# Design review of a nanobody against Leptospiraceae acylphosphatase

Target acylphosphatase sequence: MDSASPQISSLRIVVHGRVQGVGFRQFTAGKARQYRIRGQVRNMPDGTVECIALADEATMKRFLADLQKGPLFSRVDRVITEKIQATEVPDFRIVY

Starting nanobody (VHH) sequence: QVQLQESGGGLVQAGGSLRLSCAASGTSFGILLMGWYRQAPGKERELVAGITLGGIPHYADSVKSRFTISRDNAKNTVYLQMNSLKPEDTAVYYCAALLLSDLDRVYWGQGTQVTVSS

Predicted structure:
């Protein structure tokens, strides 16, 4: 059971590939709400999608697996993660 | 619940054109993505073209500049204009849709055959 410790961690997640303009942010927000993950997602000027996510380890693992697959029409080449200290937020939002 | 109805396939000589249509019914919810995949005999299904709710198109490299995808939101219909067709474009073309209400499920049409003779 990988949920034995409900410690919340914060990740900065950067998704590379054909990931902008393919509904990736909406897909990410939908998955985050499904899992009750707090944070944000936005398009970056370099063509990547950045997601800040606050979740326990088991939930984060499932979320990352979904982002690796991506929505219909996307091509995910790489998913880079970094542990961060993020300001707590009450929900998950798409930032423009 | 959601049904996708393709039309416009057929037999055409190389260099010719076809226009595929896909009409979506049975949904009162936003369709995040609609588009086309194709599958030739013995090959994996591959993306041809897709279009977001906001009208942003995407194309596979092999069809870029020859194919144009468009969307009529009033009719819940997506169109694929295929010009300068080549024998390698021969495949069954499938309409696909992803709904905002169900991001784990891709809805597929039954497919329409496109055959390009040399």

The site on the target comprised Arg18 on a strand; Gly21, Val22, Gly23, Pro71, Leu72 and Phe73 in loops; and Gln26, Phe27, Gly30, Lys31, Gln34 and Asp66 in helices. Numbering is sequential along each chain and follows no antibody scheme.

All structures, and all verdicts on binding, were computed rather than measured. In each round a script mutated the template, meaning the best binder so far. The first template was the starting nanobody, which could not be placed confidently on the target.

## Round 1

With p.Ile56Trp/p.Leu103Phe/p.Asp104Glu, predicted binding went down. The mutations put aromatic rings into CDR2 and CDR3 and lengthened an acidic CDR3 side chain. Neither design had a reliable pose, so contacts could not explain the decline, and the template was unchanged.

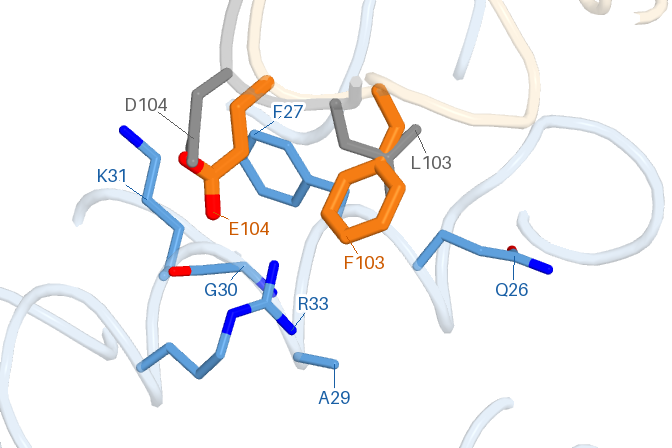
Binder p.Leu103Phe/p.Asp104Glu near target Phe27, Gly30 and Lys31, with the old binder laid onto the new pose, old side chains gray, new ones orange and target residues blue. Here and below, any dashes link polar atoms that lie close in one sampled model; only those that persist from model to model count as bonds in the text.

## Round 2

Carrying p.Gly35Val/p.Ala97Val/p.Asp104Asn, the binder was predicted to attach less firmly. Small residues in CDR1 and CDR3 became branched, and CDR3 lost a negative charge. The pose remained uncertain, and the set was dropped.

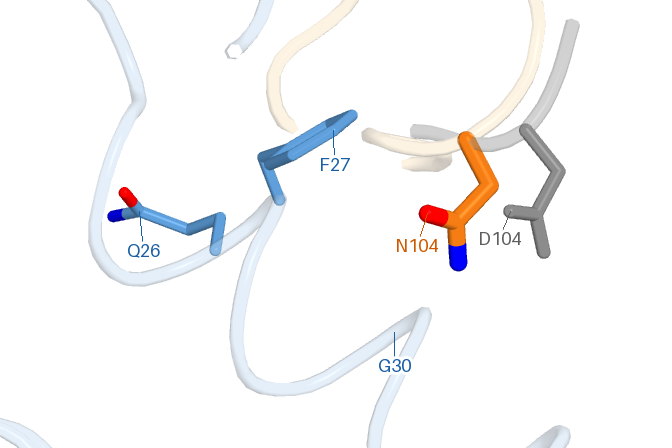
Binder p.Asp104Asn near target Gln26, Phe27 and Gly30, with the old binder laid onto the new pose.

## Round 3

Placed in the template, p.Leu33Phe/p.Gly35Ala/p.Thr52Ile seemed unfavorable to modelled binding. All three added hydrophobic bulk to CDR1 or CDR2 without producing a dependable pose, and none was kept.

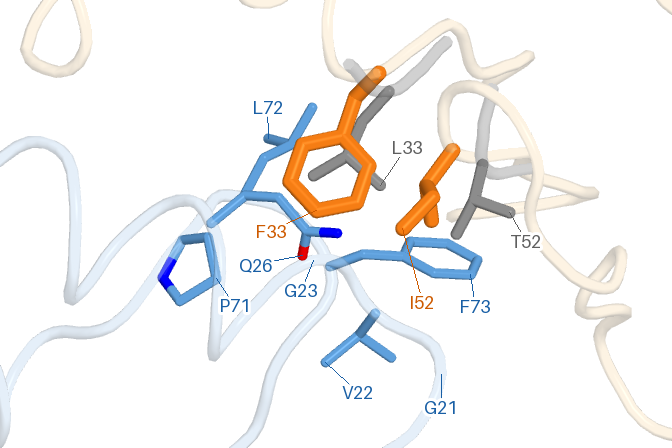
Binder p.Leu33Phe/p.Thr52Ile near target Gly21, Val22, Leu72 and Phe73.

## Round 4

What happened with p.Leu53Arg was that computed binding fell. A hydrophobic CDR2 side chain became long and positively charged, but there was no trustworthy pose to show why that mattered. The template retained leucine.

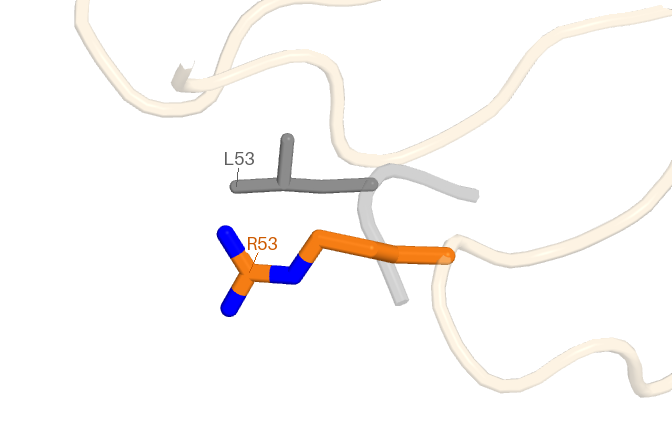
Binder p.Leu53Arg, with no target residue near enough to draw.

## Round 5

With p.Leu32Ile/p.Leu33Trp/p.Leu100His, the binder was expected to hold the target less firmly. CDR1 acquired a differently branched side chain and a large indole ring, while CDR3 became more polar. Its placement stayed unresolved, and the variant was set aside.

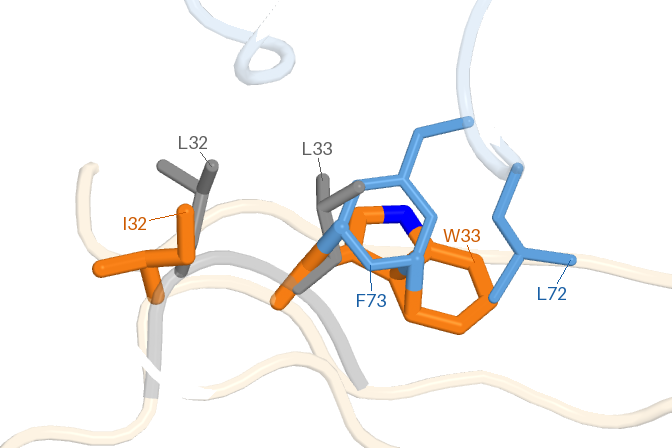
Binder p.Leu32Ile/p.Leu33Trp near target Leu72 and Phe73, with the old binder laid onto the new pose.

## Round 6

The set p.Leu32Arg/p.Gly35Asp/p.Ile56Val appeared unfavorable to predicted binding. It introduced two charges into CDR1 and shortened a CDR2 side chain. Again there were no reliable contacts to interpret, and the starting design remained the template.

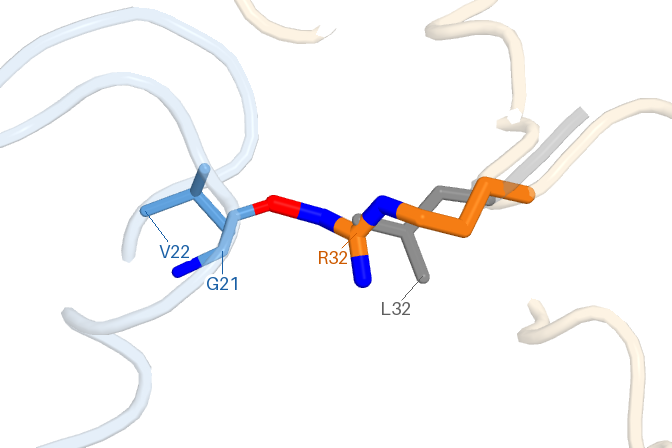
Binder p.Leu32Arg near target Gly21 and Val22, with the old binder laid onto the new pose.

## Round 7

With p.Leu33Ile/p.His58Thr, predicted binding went up, and the variant became the template. A confident pose emerged in which Ile33 of CDR1 lay against target Val22, Leu72 and Phe73, bridging two loops. In CDR2, Thr58 touched target Val22 and hydrogen-bonded to the backbone of Gly21.

Isoleucine branches closer to the backbone than leucine, which may have suited this hydrophobic cluster, while threonine offers both a hydroxyl and a methyl group. The round did not separate their contributions.

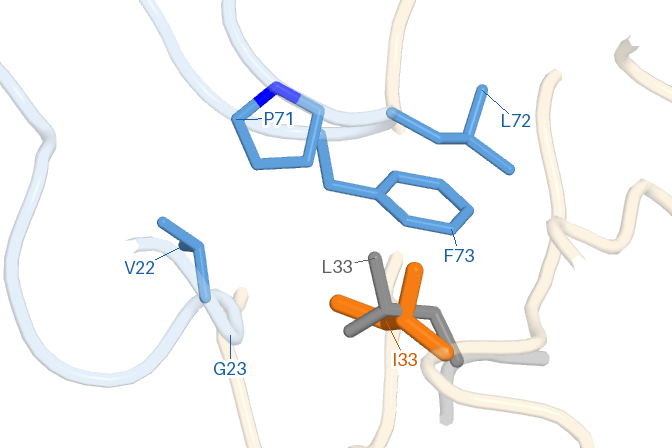
Binder p.Leu33Ile near target Val22, Pro71, Leu72 and Phe73.

## Round 8

Carrying p.Leu98Met, the binder was predicted to attach more firmly, and the mutation was kept. Leu98 in CDR3 had rested on target Pro71 and Leu72. Methionine preserved both contacts and also reached target Phe27. Its longer, unbranched, flexible side chain probably spanned the hydrophobic surface between loop and helix better. As the only mutation, it could be credited with the gain.

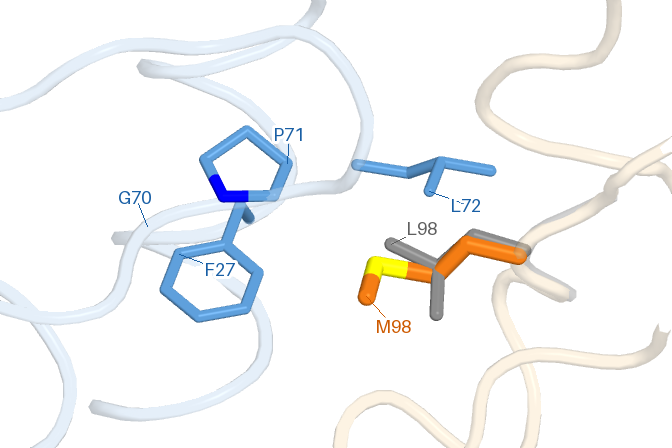
Binder p.Leu98Met near target Phe27, Pro71 and Leu72.

## Round 9

In the template, p.Ile56Ser seemed largely inconsequential for computed binding, and it was not adopted. Isoleucine and serine at this CDR2 position both sat against target Gly21. Glycine offers no side chain to bury, which may be why a small polar residue served about as well as a larger hydrophobic one.

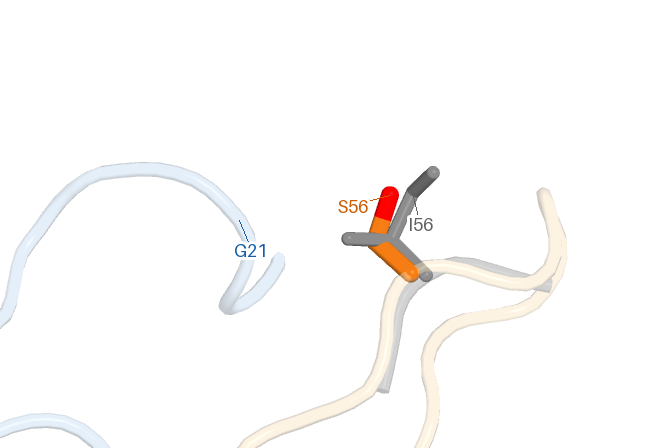
Binder p.Ile56Ser near target Gly21.

## Round 10

With p.Leu32Gly/p.Met98Ser/p.Leu103Ile, modelled binding dropped steeply, and the template stood. Binder Leu32 had covered target Gly23, Gln26 and Phe27; Met98 had met Phe27, Pro71 and Leu72; and Leu103 had lain along Phe27, Gly30 and Lys31.

The variant could no longer be placed reliably. Removing two hydrophobic side chains and reshaping a third plausibly dismantled the packing around target Phe27, though the cost of each was unknown.

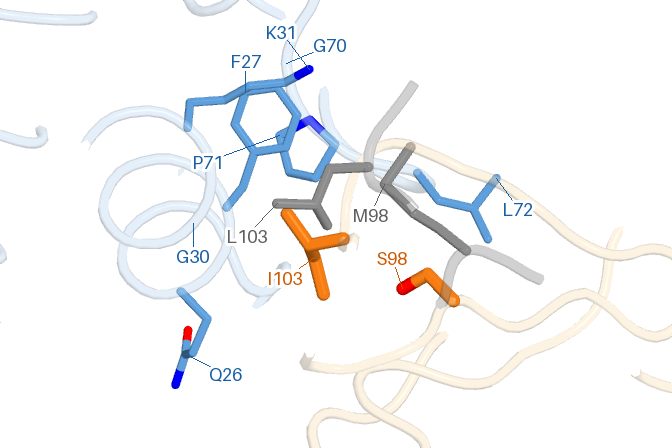
Binder p.Met98Ser/p.Leu103Ile near target Phe27, Lys31, Pro71 and Leu72.

## Round 11

Bearing p.Ile33Leu/p.Met98Leu/p.Leu99Pro, the binder was expected to attach far less firmly, and the set was rejected. Binder Leu33 kept target Leu72 and Phe73 but exchanged Val22 for Pro71, while binder Leu98 lost target Phe27. Both positions thus touched a single loop instead of bridging parts of the site. Binder position 99 had no stable target contact in either form, although proline might have constrained CDR3.

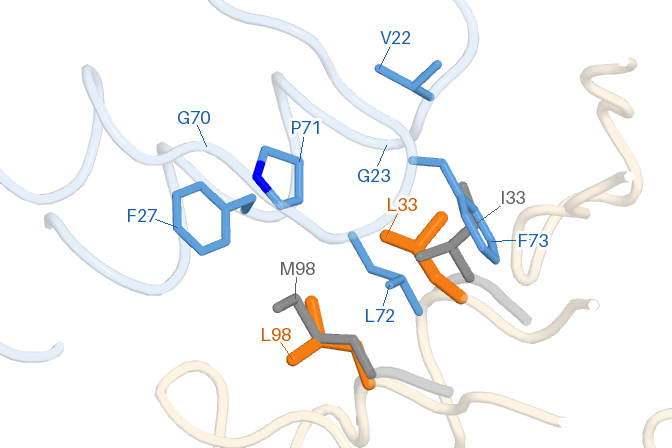
Binder p.Ile33Leu/p.Met98Leu near target Val22, Phe27, Pro71 and Leu72.

## Round 12

Placed in the template, p.Gly30Ser/p.Met34Ile/p.Leu53Arg appeared favorable to predicted binding, and all three were carried forward. Binder positions 30 and 53 had no consistent target contact before or after, and position 34 only grazed target Phe73 in both forms. Elsewhere, binder Ala96 lost its contact with target Leu72.

These contacts did not explain the gain. Since p.Leu53Arg alone had fared worse in round 4, either its effect depended on the template or its companions outweighed it.

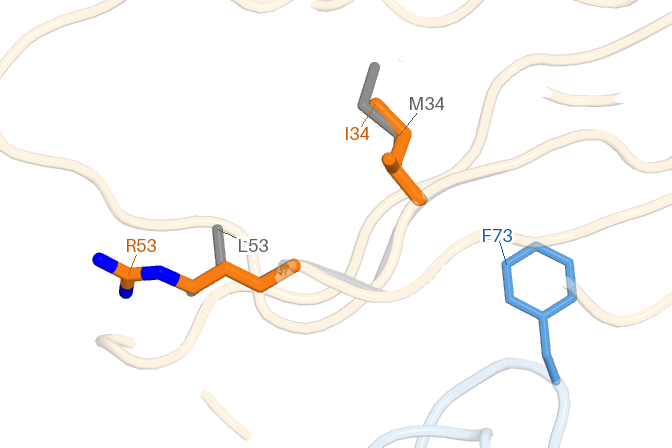
Binder p.Met34Ile/p.Leu53Arg, shown with target Phe73.

## Round 13

What happened with p.Ser28Thr/p.Phe29Ser/p.Ile56Ser was that computed binding rose, giving a new template. Neither CDR1 position engaged the target steadily before or after, and binder position 56 stayed against target Gly21. The unmutated binder Leu100 gained a contact with target Gln26.

Because p.Ile56Ser alone had changed little in round 9, an indirect effect of the CDR1 mutations on loop shape was plausible, but it was not isolated.

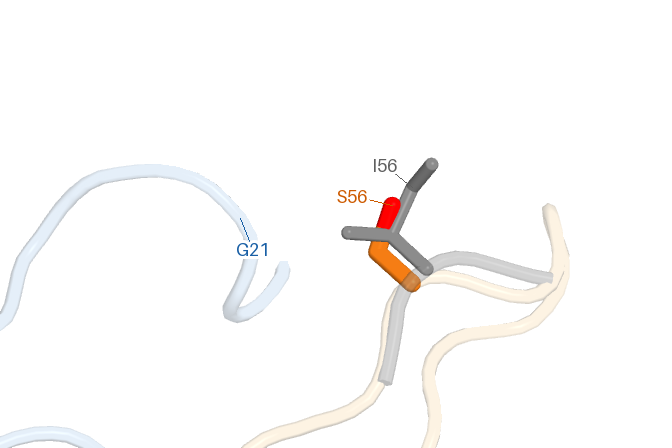
Binder p.Ile56Ser beside target Gly21.

## Round 14

Carrying p.Ile33Val/p.Gly50Val/p.Leu103Tyr, the binder was predicted to hold on far less firmly, and the set was discarded. The shorter binder Val33 lost target Leu72, while Val50 pressed on target Phe73, which glycine had only brushed. Binder Tyr103 kept leucine's helix contacts and added a hydrogen bond to the target's Gly30 backbone.

Elsewhere, binder Tyr37 gained a hydrogen bond to the target's Leu72 backbone, and Leu47 reached target Arg18. Binder Thr52 moved from target Val22 to Gly21, and Leu32 lost target Gly23 and Phe27. The mutations may have shifted the interface, with the new hydrogen bonds failing to repay the lost hydrophobic packing.

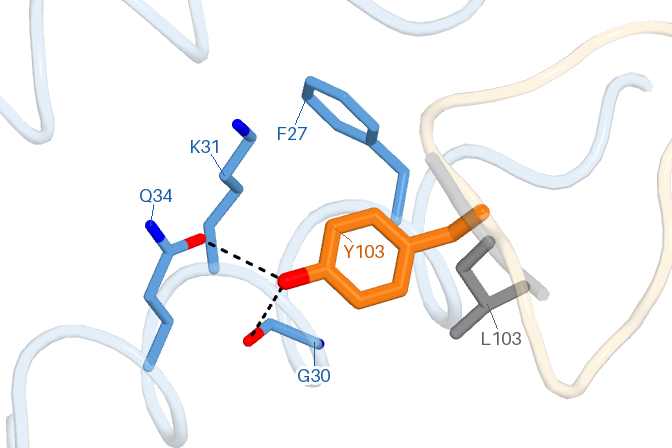
Binder p.Leu103Tyr near target Phe27, Gly30, Lys31 and Gln34, with the old binder laid onto the new pose.

## Round 15

The combination p.Ser56Arg/p.Thr58Ile/p.Leu100Ser seemed unfavorable to modelled binding and was not kept. Binder Arg56 still met target Gly21. Binder Thr58 by then lay against target Arg18 and Val22, of which isoleucine retained only Val22. Serine at binder position 100 gave up target Gln26, and binder Leu32 lost target Gly23. Thinner packing at several points probably contributed to the decline.

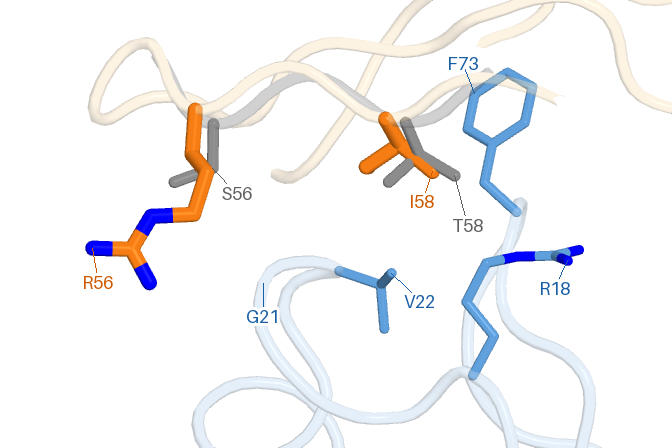
Binder p.Ser56Arg/p.Thr58Ile near target Arg18, Gly21 and Val22.

## Round 16

With p.Ala97Ile/p.Leu100Ile/p.Leu103Gly, predicted binding fell sharply, so the template was retained. Binder Ala97 had only skimmed target Leu72, whereas Leu100 had met target Gln26 and Leu103 had covered target Phe27, Gly30 and Lys31. The variant had no dependable pose. Removing the side chain that lay along the helix was a likely cause, though crowding at position 97 or altered branching at 100 could also have mattered.

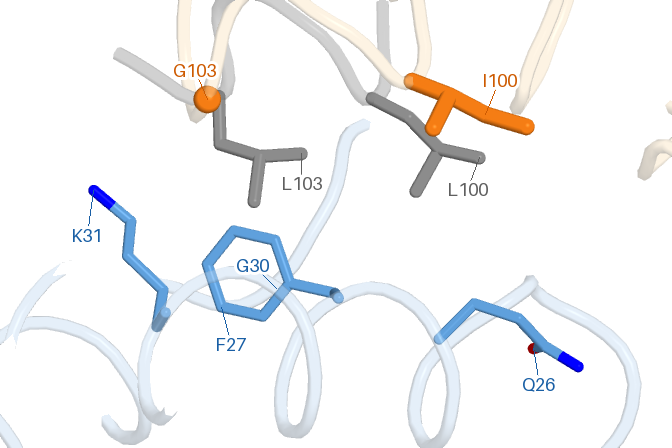
Binder p.Leu100Ile/p.Leu103Gly near target Gln26, Phe27 and Lys31, with the variant laid onto the earlier design's pose.

## Round 17

Bearing p.Ile33Leu/p.Met98Leu, the binder was expected to attach far less firmly, and the pair was rejected. As in round 11, binder position 33 traded target Val22 for Pro71, and position 98 lost target Phe27. Binder Leu32, Ser56 and Leu100 also lost target Gly23, Gly21 and Gln26, respectively.

This time no proline was introduced, so two conservative reversions were enough for a large loss. Side-chain shape and reach apparently mattered beyond hydrophobicity alone.

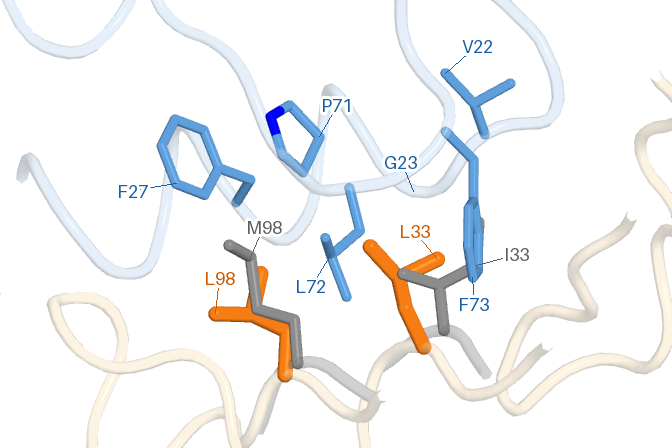
Binder p.Ile33Leu/p.Met98Leu near target Val22, Phe27, Leu72 and Phe73.

## Round 18

In the template, p.Gly35Asn/p.Gly50Asp/p.Ser56Tyr appeared strongly unfavorable to computed binding, and the set was dropped. Both binder glycines had made marginal contact with target Phe73, and Ser56 had rested on target Gly21. The variant's pose was uncertain. Polar or charged side chains may have been hard to bury beside the aromatic ring, though a cost from the bulky tyrosine could not be excluded.

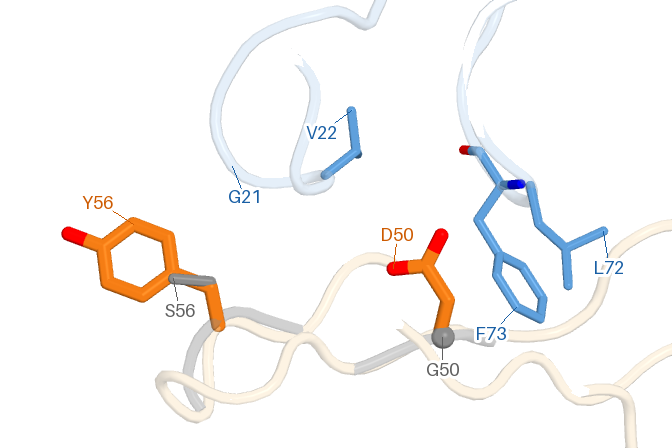
Binder p.Gly50Asp/p.Ser56Tyr near target Gly21, Val22 and Phe73, with the variant laid onto the earlier design's pose.

## The resulting design

The best design was the template from round 13. It had a confident modelled interface and far better predicted binding than the start, from which it differed by p.Ser28Thr/p.Phe29Ser/p.Gly30Ser/p.Leu33Ile/p.Met34Ile/p.Leu53Arg/p.Ile56Ser/p.His58Thr/p.Leu98Met.

Final sequence: QVQLQESGGGLVQAGGSLRLSCAASGTTSSILIIGWYRQAPGKERELVAGITRGGSPTYADSVKSRFTISRDNAKNTVYLQMNSLKPEDTAVYYCAAMLLSDLDRVYWGQGTQVTVSS

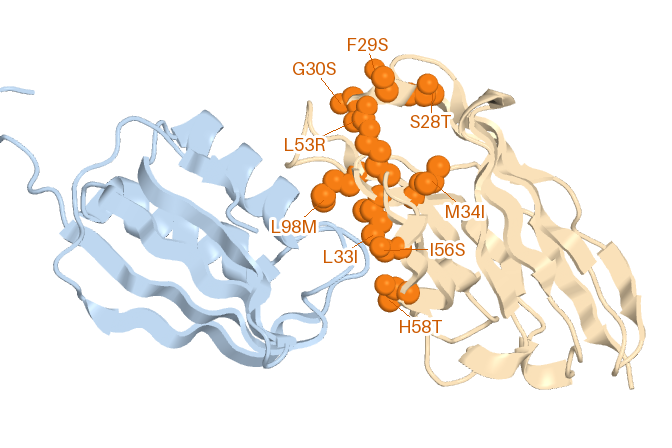
The whole final complex, with the target pale blue, the binder pale orange and side chains that differ from the start as orange spheres.

## What this target wants from a binder

The predictions favored hydrophobic side chains shaped to bridge parts of the site. Binder Ile33 joined target Val22 to Leu72 and Phe73, and binder Met98 joined target Phe27 to Pro71 and Leu72. Binder Leu32 and Leu103 also surrounded target Phe27, with Leu100 on neighboring Gln26. The binder's framework Tyr37 and Leu47 and its CDR3 Val106 completed the cover of target Leu72 and Phe73, but were never varied.

In CDR2, small hydroxyl-bearing residues sufficed: Thr52 on target Val22, Thr58 on target Arg18 and Val22, and Ser56 on target Gly21, where isoleucine did about as well. Binder Asp104 formed a salt bridge with target Lys31 but lay near the like-charged target Asp66, so its net value remained open.

The predictions disfavored returning binder positions 33 and 98 to leucine together. They also went against sets that stripped side chains from around target Phe27 or replaced binder Gly35 or Gly50 beside target Phe73, although those mutations were never isolated. Overall, they favored preserving close hydrophobic packing across both loops and the helix, even over a variant with extra hydrogen bonds.